# Mutating a nanobody against a bacterial integrase catalytic domain-containing protein

Target, a bacterial integrase catalytic domain-containing protein: MLGNLCIERANQVWQIDITYIPMKKGFMYLTAIIDVYSRFIVGWGLSNTLSAASVHQVVDRAIEVYGKPEIINSDQGSQFTCAAWLEKMRNYSIKVSMDGKGRATDNAYIERFWRTVKRDYVYLFPPINGWELEKGLDRFIKRYNFERSHQGINRQKPVDVYKARLKVAA

Starting nanobody, numbered sequentially along its chain: QVQLQESGGGLVEAGGSLRLSCLGSGLVSVLNVMGWFRQAPGKEREFVASIRLADGSTNYADSVKGRFTISRDNAKNTVYLQMSSLKPEDTAVYYCAGRDEDMRLVWGQGTQVTVSS

Backbone model:
Amino acid sequence: MLGNLCIERANQVWQIDITYIPMKKGFMYLTAIIDVYSRFIVGWGLSNTLSAASVHQVVDRAIEVYGKPEIINSDQGSQFTCAAWLEKMRNYSIKVSMDGKGRATDNAYIERFWRTVKRDYVYLFPPINGWELEKGLDRFIKRYNFERSHQGINRQKPVDVYKARLKVAA
Amino acid sequence: QVQLQESGGGLVEAGGSLRLSCLGSGLVSVLNVMGWFRQAPGKEREFVASIRLADGSTNYADSVKGRFTISRDNAKNTVYLQMSSLKPEDTAVYYCAGRDEDMRLVWGQGTQVTVSS
Repeated sequence: MLGNLCIERANQVWQIDITYIPMKKGFMYLTAIIDVYSRFIVGWGLSNTLSAASVHQVVDRAIEVYGKPEIINSDQGSQFTCAAWLEKMRNYSIKVSMDGKGRATDNAYIERFWRTVKRDYVYLFPPINGWELEKGLDRFIKRYNFERSHQGINRQKPVDVYKARLKVAA
Repeated sequence: QVQLQESGGGLVEAGGSLRLSCLGSGLVSVLNVMGWFRQAPGKEREFVASIRLADGSTNYADSVKGRFTISRDNAKNTVYLQMSSLKPEDTAVYYCAGRDEDMRLVWGQGTQVTVSS
């Protein structure tokens, strides 16, 4: 349960969530994974459907590039409570944590990221289609990770906090 | 560097009209979208309207559709927000924003709009 856990290093806790992104023509689902300690976005992907396969691909790529977390936290959506998801996490030996007892703040980190993406990119000028959305998200998330300072991590960039705590976690 | 300066805010009666201006200076050619946000006391900054500088296409928040019009004058590096049928709920500090192709945002300092009943 995240409520009693001290989060002190990168790759200790990841949060995963799915949001709805409106476009000029239709919408898409955006899956993203945030490293809670550093605010670094370790993975993301777009899909026009809410499928287990698309969510699993995002997780697989994130782990391939950044290694696995100790804990992955999600809401209680069907994508994160189904047997296929729990089996995948068991196969990776990743502990599952879920927002389950009315604690609105358990997903606060990924929800703050959603507000940033929507306010600073999507709502300012919605992309025309999924191709434009994917290209815009690639630029936005690279800037978020590598260039943007965040007050919640002492005005540091996510990449710098992510890299610094990997050295300490040995 | 790009700098944005808002003007045209003030006190206006409910049902009235006001035009805000956002003047860009410096390396304004890097911007591809400009727009307006607003922030009422104790609330988060919210999107109002935007315009793509290359083709003039626009986007509006649902709360202002039909009442507000965003436009541009590229020769003057200026974007306008024509506000009409103003309501007390439109009272806020209005901020101009610009975005470049690398998704960098630039903000103005804001201009106060107050709508009296």

Every structure here, and every gain, loss or tie in binding, is computed rather than measured.

## 1. S57→F + R99→S

The S57→F + R99→S mutant shows poorer predicted binding. In the starting design, our first baseline, CDR2's S57 rests against target F125, while CDR3's R99 lies against target L124 and hydrogen-bonds to the target's Y121 backbone. The mutant cannot be placed reliably. Serine may be too short to replace arginine here, but either mutation could be responsible. The baseline stays.

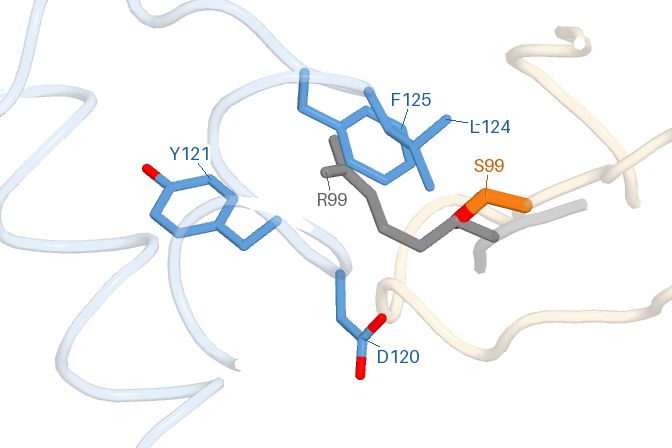
R99→S near target D120, Y121, L124 and F125, with the old side chain gray, the new one orange and target residues blue. Each close-up shows one of several predicted models, with close polar atoms joined by dashes; a bond that most other predictions lack is treated as absent in the text.

## 2. V33→A

The V33→A mutant is a keeper, predicted to bind better, and becomes the baseline. Alanine at this CDR1 position retains valine's contacts with target L124 and F125. Nanobody S50 and R52 gain hydrogen bonds to the target backbone at Y123 and P126, respectively, and nanobody R99 now lies against target Y121, although framework F47 loses target L124. A smaller side chain may let the surfaces settle closer.

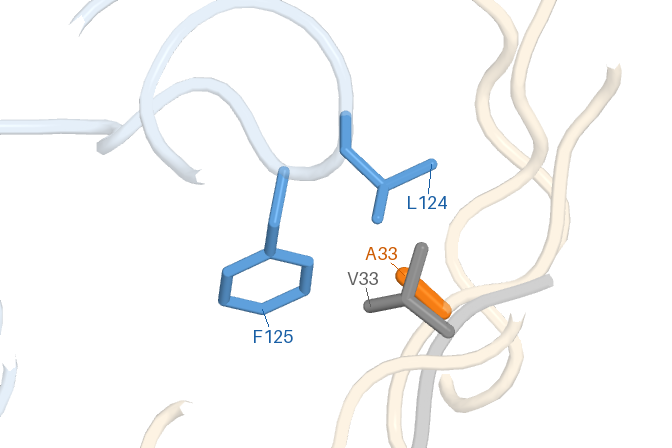
V33→A beside target L124 and F125.

## 3. N32→Y + M103→L

N32→Y + M103→L seems to diminish predicted affinity sharply, and is dropped. CDR1's N32 touches target F125, and CDR3's M103 nestles among target Y121, G136, R139 and F140. The mutant has no dependable binding arrangement. Branched leucine may fit less well than flexible methionine, or tyrosine may be too large.

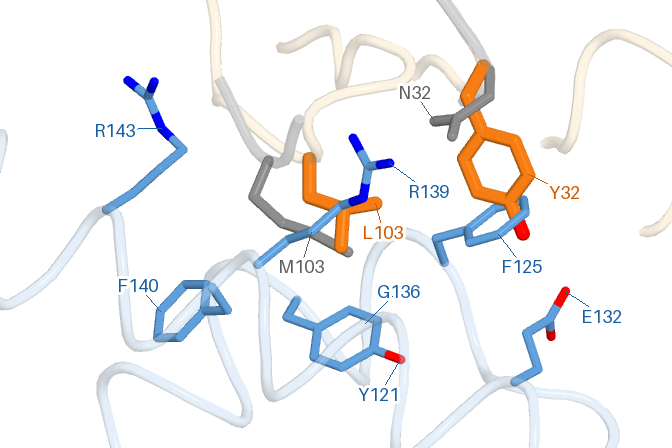
N32→Y + M103→L, overlaid on the baseline pose, with target Y121, F125, G136, R139 and F140.

## 4. S50→K

Consider S50→K, which is predicted to worsen binding greatly and is discarded. CDR2's S50 sits against target L124 and hydrogen-bonds to the target backbone at Y123 and L124. With lysine, the complex cannot be modelled convincingly. A long, charged side chain probably has no room where a small hydroxyl meets the backbone.

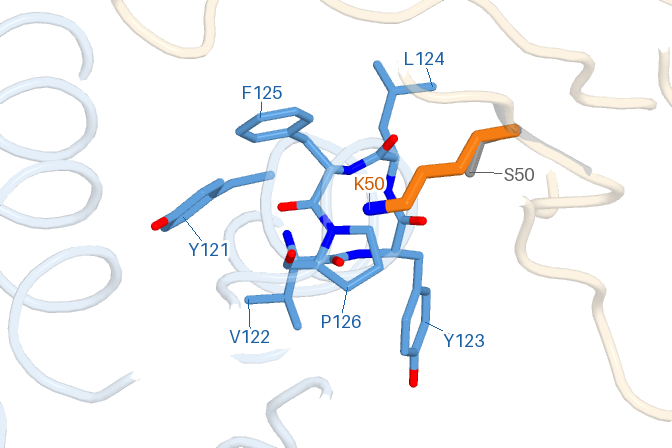
S50→K, overlaid on the baseline pose, beside target Y123, L124, F125 and P126.

## 5. D102→E + L105→A

The D102→E + L105→A mutant shows much poorer predicted binding, so the baseline stands. In CDR3, D102 forms a salt bridge with target R139 and a backbone hydrogen bond to target R143, while L105 leans on target D120. The mutant's placement is uncertain. Glutamate keeps the charge but lengthens its reach, and alanine removes most of leucine's surface; either could matter.

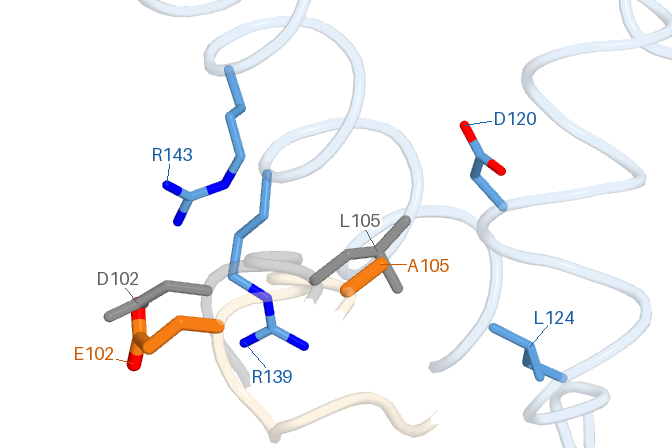
D102→E + L105→A with target D120, L124, R139 and R143.

## 6. L105→G

The L105→G mutant is one to drop, with far weaker binding expected. Glycine removes the side chain that meets target D120, and no reliable complex emerges. This single mutation suggests that leucine matters, perhaps by filling space and steadying CDR3, which glycine would make more flexible.

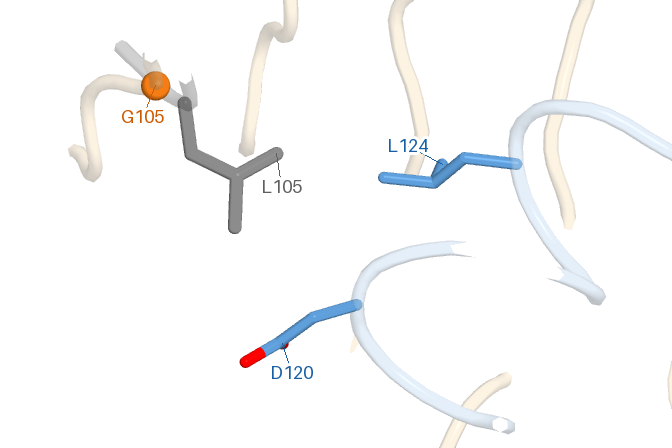
L105→G near target D120 and L124.

## 7. S57→N + R99→H

S57→N + R99→H seems to enhance predicted affinity greatly, giving a new baseline. In CDR2, S57 only grazes target K24, and asparagine grazes both K24 and I128. In CDR3, histidine keeps arginine's contacts with target Y121, L124 and F125, while nanobody E101 gains a backbone hydrogen bond to target R139. A compact, largely uncharged ring may suit that hydrophobic patch better than arginine, but the two mutations share the credit.

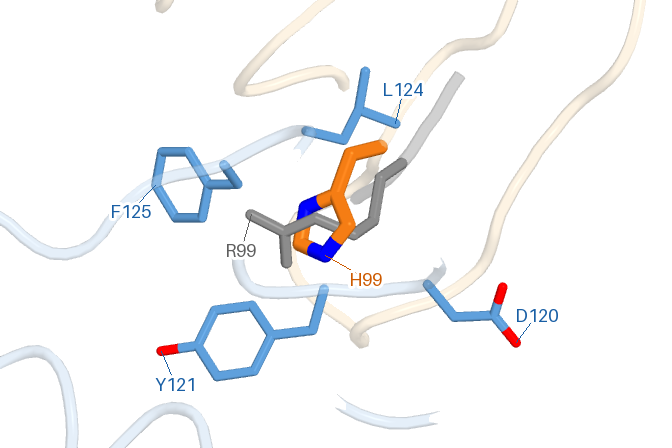
R99→H with target D120, Y121, L124 and F125.

## 8. R52→S + L105→F

Consider R52→S + L105→F, which is expected to worsen binding severely and is not kept. CDR2's R52 lies along target F125 and P126, hydrogen-bonds to the P126 backbone and forms a salt bridge with target E132. Serine offers neither that reach nor that charge, and phenylalanine adds bulk where CDR3 meets target D120. The mutant has no trustworthy placement, and either change could explain it.

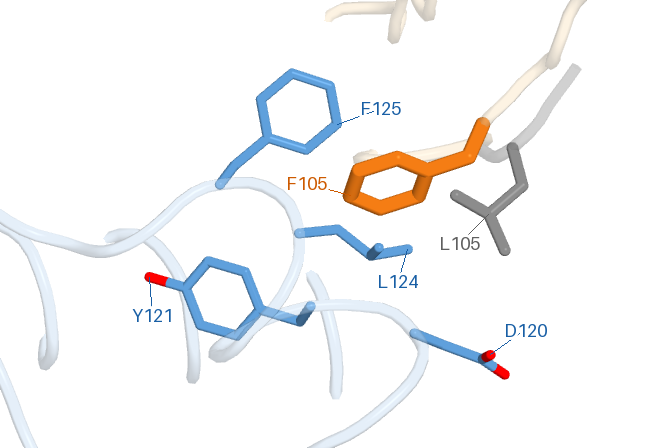
L105→F with target D120, Y121, L124 and F125.

## 9. N59→I + R104→W

The N59→I + R104→W mutant shows far poorer predicted binding and is set aside. CDR2's N59 hydrogen-bonds to the target's Y123 backbone, which isoleucine's side chain cannot do. CDR3's R104 lies against target R143 despite their like charges. Tryptophan would remove that repulsion but adds a large ring. The mutant's position is unresolved, so the cause stays open.

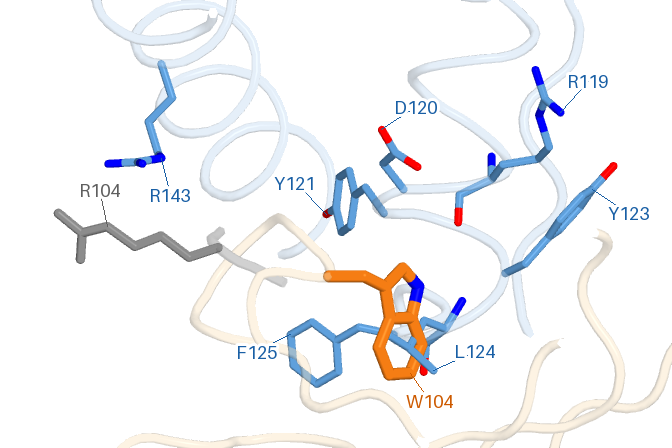
R104→W, overlaid on the baseline pose, with target residues including D120, Y121 and R143.

## 10. A33→V

The A33→V mutant is a reject, predicted to bind much worse. Alanine here touches target F125, and restoring valine leaves no credible complex. This agrees with mutant 2: CDR1 apparently favors the smaller residue here. The starting design does accommodate valine, so the penalty may depend on the other mutations now present.

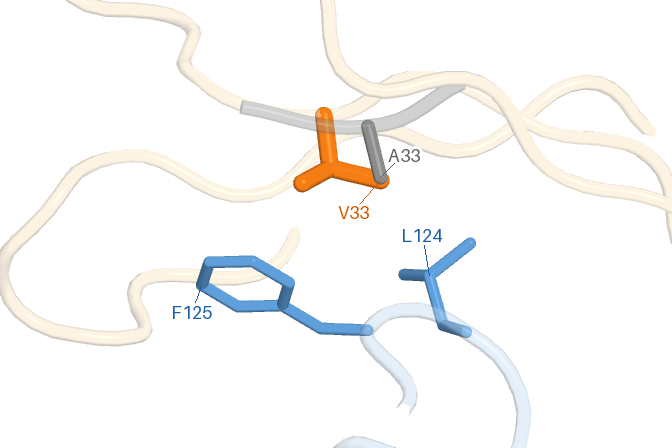
A33→V beside target L124 and F125.

## 11. H99→M + L105→W

H99→M + L105→W seems to diminish predicted affinity steeply, leaving the baseline in place. CDR3's H99 contacts target Y121, L124 and F125, and L105 contacts target D120. The mutant cannot be positioned with confidence. Methionine is chemically plausible on a hydrophobic patch, so the bulky tryptophan is the likelier culprit, though the pair cannot establish that.

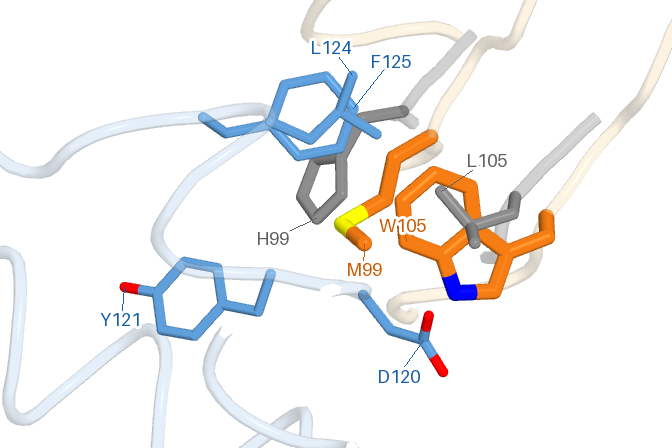
H99→M + L105→W with target D120, Y121, L124 and F125.

## 12. S50→F + L105→I

Consider S50→F + L105→I, which worsens modelled binding considerably and is dropped. No reliable complex results. Phenylalanine cannot make S50's side-chain hydrogen bonds to the target backbone at Y123 and L124 and, like lysine, is probably too big. Isoleucine also shifts the branch point of the side chain facing target D120, with an effect that cannot be separated.

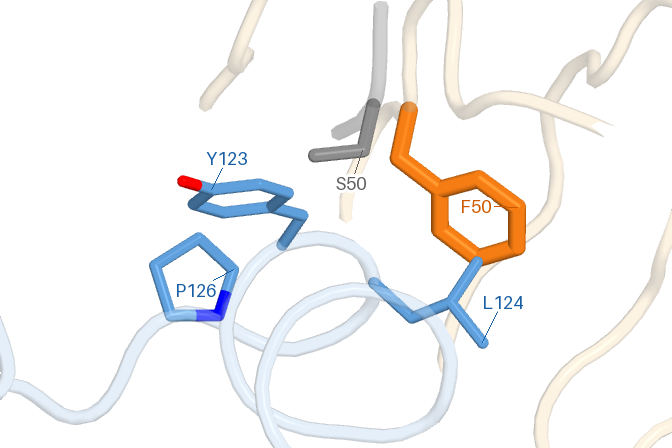
S50→F beside target Y123, L124 and P126.

## 13. N32→L + H99→L

The N32→L + H99→L mutant shows better predicted binding and becomes the baseline. CDR1's L32 keeps asparagine's contact with target F125, and CDR3's L99 keeps histidine's with target Y121, L124 and F125. Nanobody E101 loses its backbone hydrogen bond to target R139. The gain plausibly comes from covering the same hydrophobic surface with nonpolar side chains, though neither leucine is tested alone.

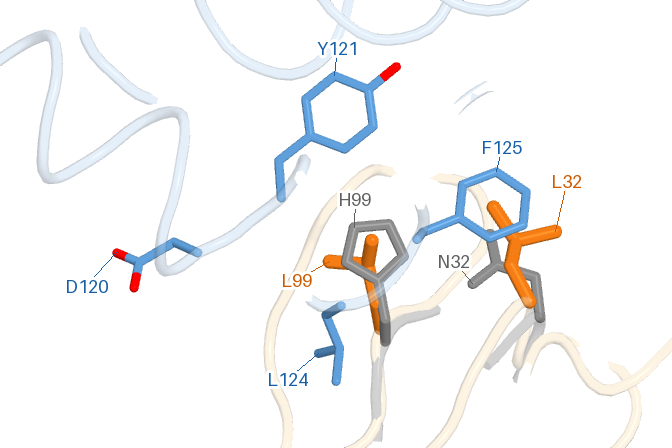
N32→L + H99→L with target D120, Y121, L124 and F125.

## 14. E101→R + R104→A

The E101→R + R104→A mutant brings essentially no predicted gain or loss, so the baseline stays. In CDR3, E101 has no lasting target contact, and arginine merely brushes target R139. A104 still touches target R143, but sheds both arginine's repulsion with it and the salt bridge to target E147, effects that may cancel. Nanobody M103 gains contact with target F125.

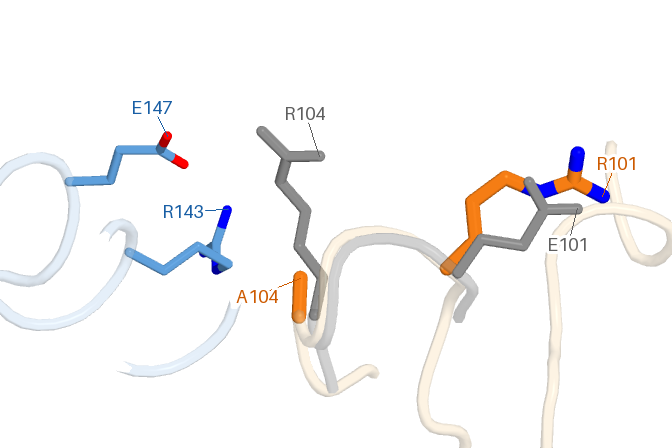
E101→R + R104→A with target R143 and E147.

## 15. G35→F + L105→W

G35→F + L105→W seems to diminish computed affinity drastically, and is discarded. CDR1's G35 only skims target L124, while CDR3's L105 meets target D120. The mutant has no convincing placement. Both mutations introduce large rings that could crowd the interface, and L105→W also appears in mutant 11, so G35→F cannot be judged separately.

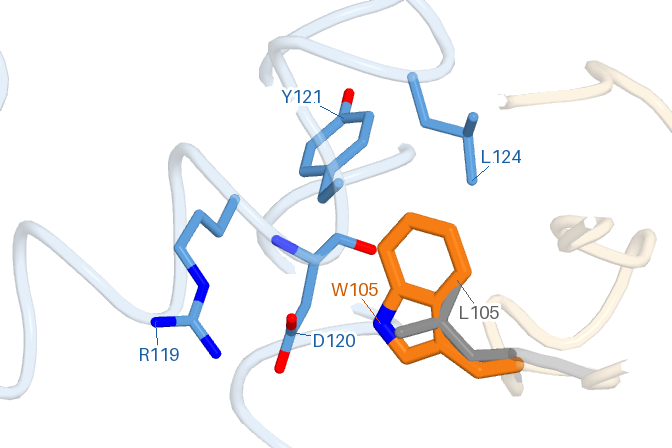
L105→W, overlaid on the baseline pose, with target R119, D120, Y121 and L124.

## 16. M34→R + R104→A

Consider M34→R + R104→A, which is predicted to leave binding about the same and is not adopted. CDR1 position 34 has only marginal contact with target L124, before and after. As in mutant 14, A104 stays against target R143, both the repulsion and the bridge to target E147 disappear, and nanobody M103 reaches target F125. The same trade may be at work.

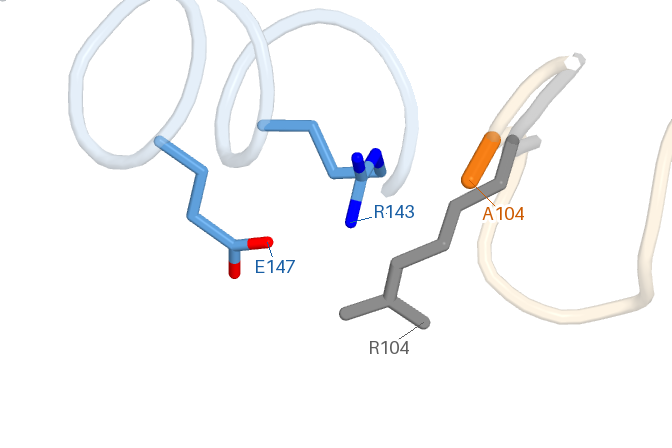
R104→A with target R143 and E147.

## 17. S50→R

The S50→R mutant shows much poorer predicted binding and is rejected. Arginine can donate hydrogen bonds, yet no reliable complex forms when it replaces the serine bonded to the target backbone at Y123 and L124. Together with the lysine and phenylalanine mutants, this suggests a tight limit on size in this part of CDR2.

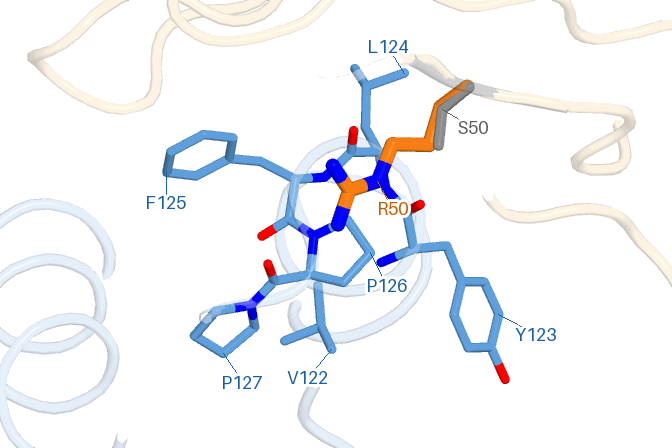
S50→R, overlaid on the baseline pose, beside target residues V122 to P127.

## 18. M34→R

The M34→R mutant is a tie in predicted binding, and the baseline stays. Methionine and arginine both make only glancing contact with target L124, so this CDR1 side chain probably contributes little. Read alongside mutant 16, this suggests that R104→A is also roughly neutral.

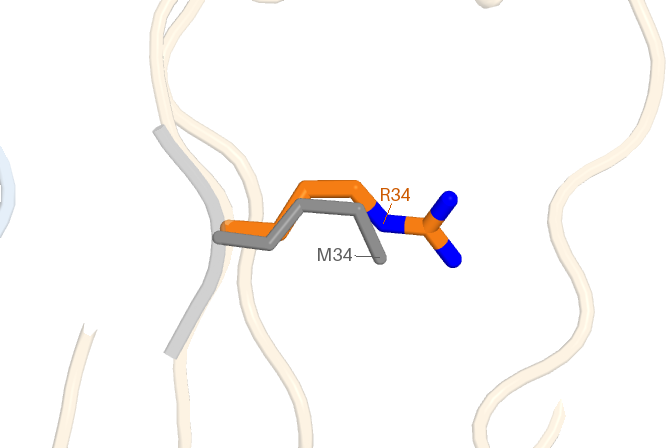
M34→R, with no target residue close enough to be drawn.

## What this target wants from a binder

The best design is mutant 13, which carries N32→L + V33→A + S57→N + R99→L. It has a confidently modelled interface and is predicted to bind far better than the start.

Final sequence: QVQLQESGGGLVEAGGSLRLSCLGSGLVSVLLAMGWFRQAPGKEREFVASIRLADGNTNYADSVKGRFTISRDNAKNTVYLQMSSLKPEDTAVYYCAGLDEDMRLVWGQGTQVTVSS

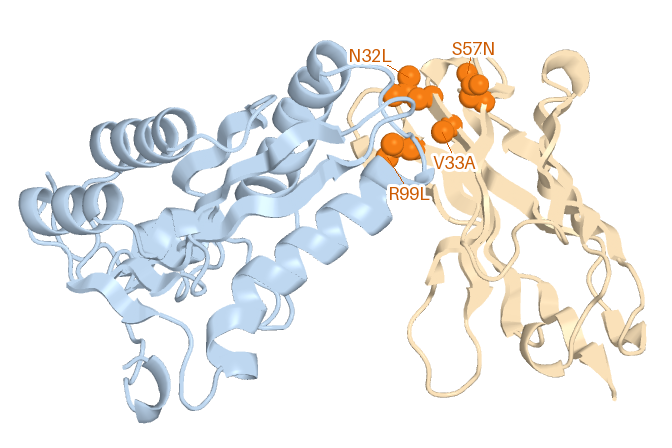
The final complex, with the target pale blue, the nanobody pale orange and side chains that differ from the start as orange spheres.

The predictions favor a close, nonpolar fit over target Y121, L124 and F125, supplied by leucines at nanobody positions 32 and 99 and a small alanine at 33. Framework F37 and F47 extend the cover to target L124 and Y123, respectively, and CDR3's M103 sits among target Y121, G136, R139 and F140.

Around this patch, they favor polar side chains of the right length. Nanobody S50, R52 and N59 hydrogen-bond to the target backbone at Y123, L124 and P126, and N57 bonds to target K24 in the final model. Nanobody R52 and D102 form salt bridges with target E132 and R139, respectively. Of these residues, only S50 is mutated alone, so support for the others is less direct.

The predictions argue against large side chains at nanobody position 50, valine at 33 and replacing L105 beside target D120. Every mutant altering that leucine fares far worse, though only glycine is tested by itself. Arginine at nanobody positions 34 or 101 and alanine at 104 appear tolerated, with no expected gain.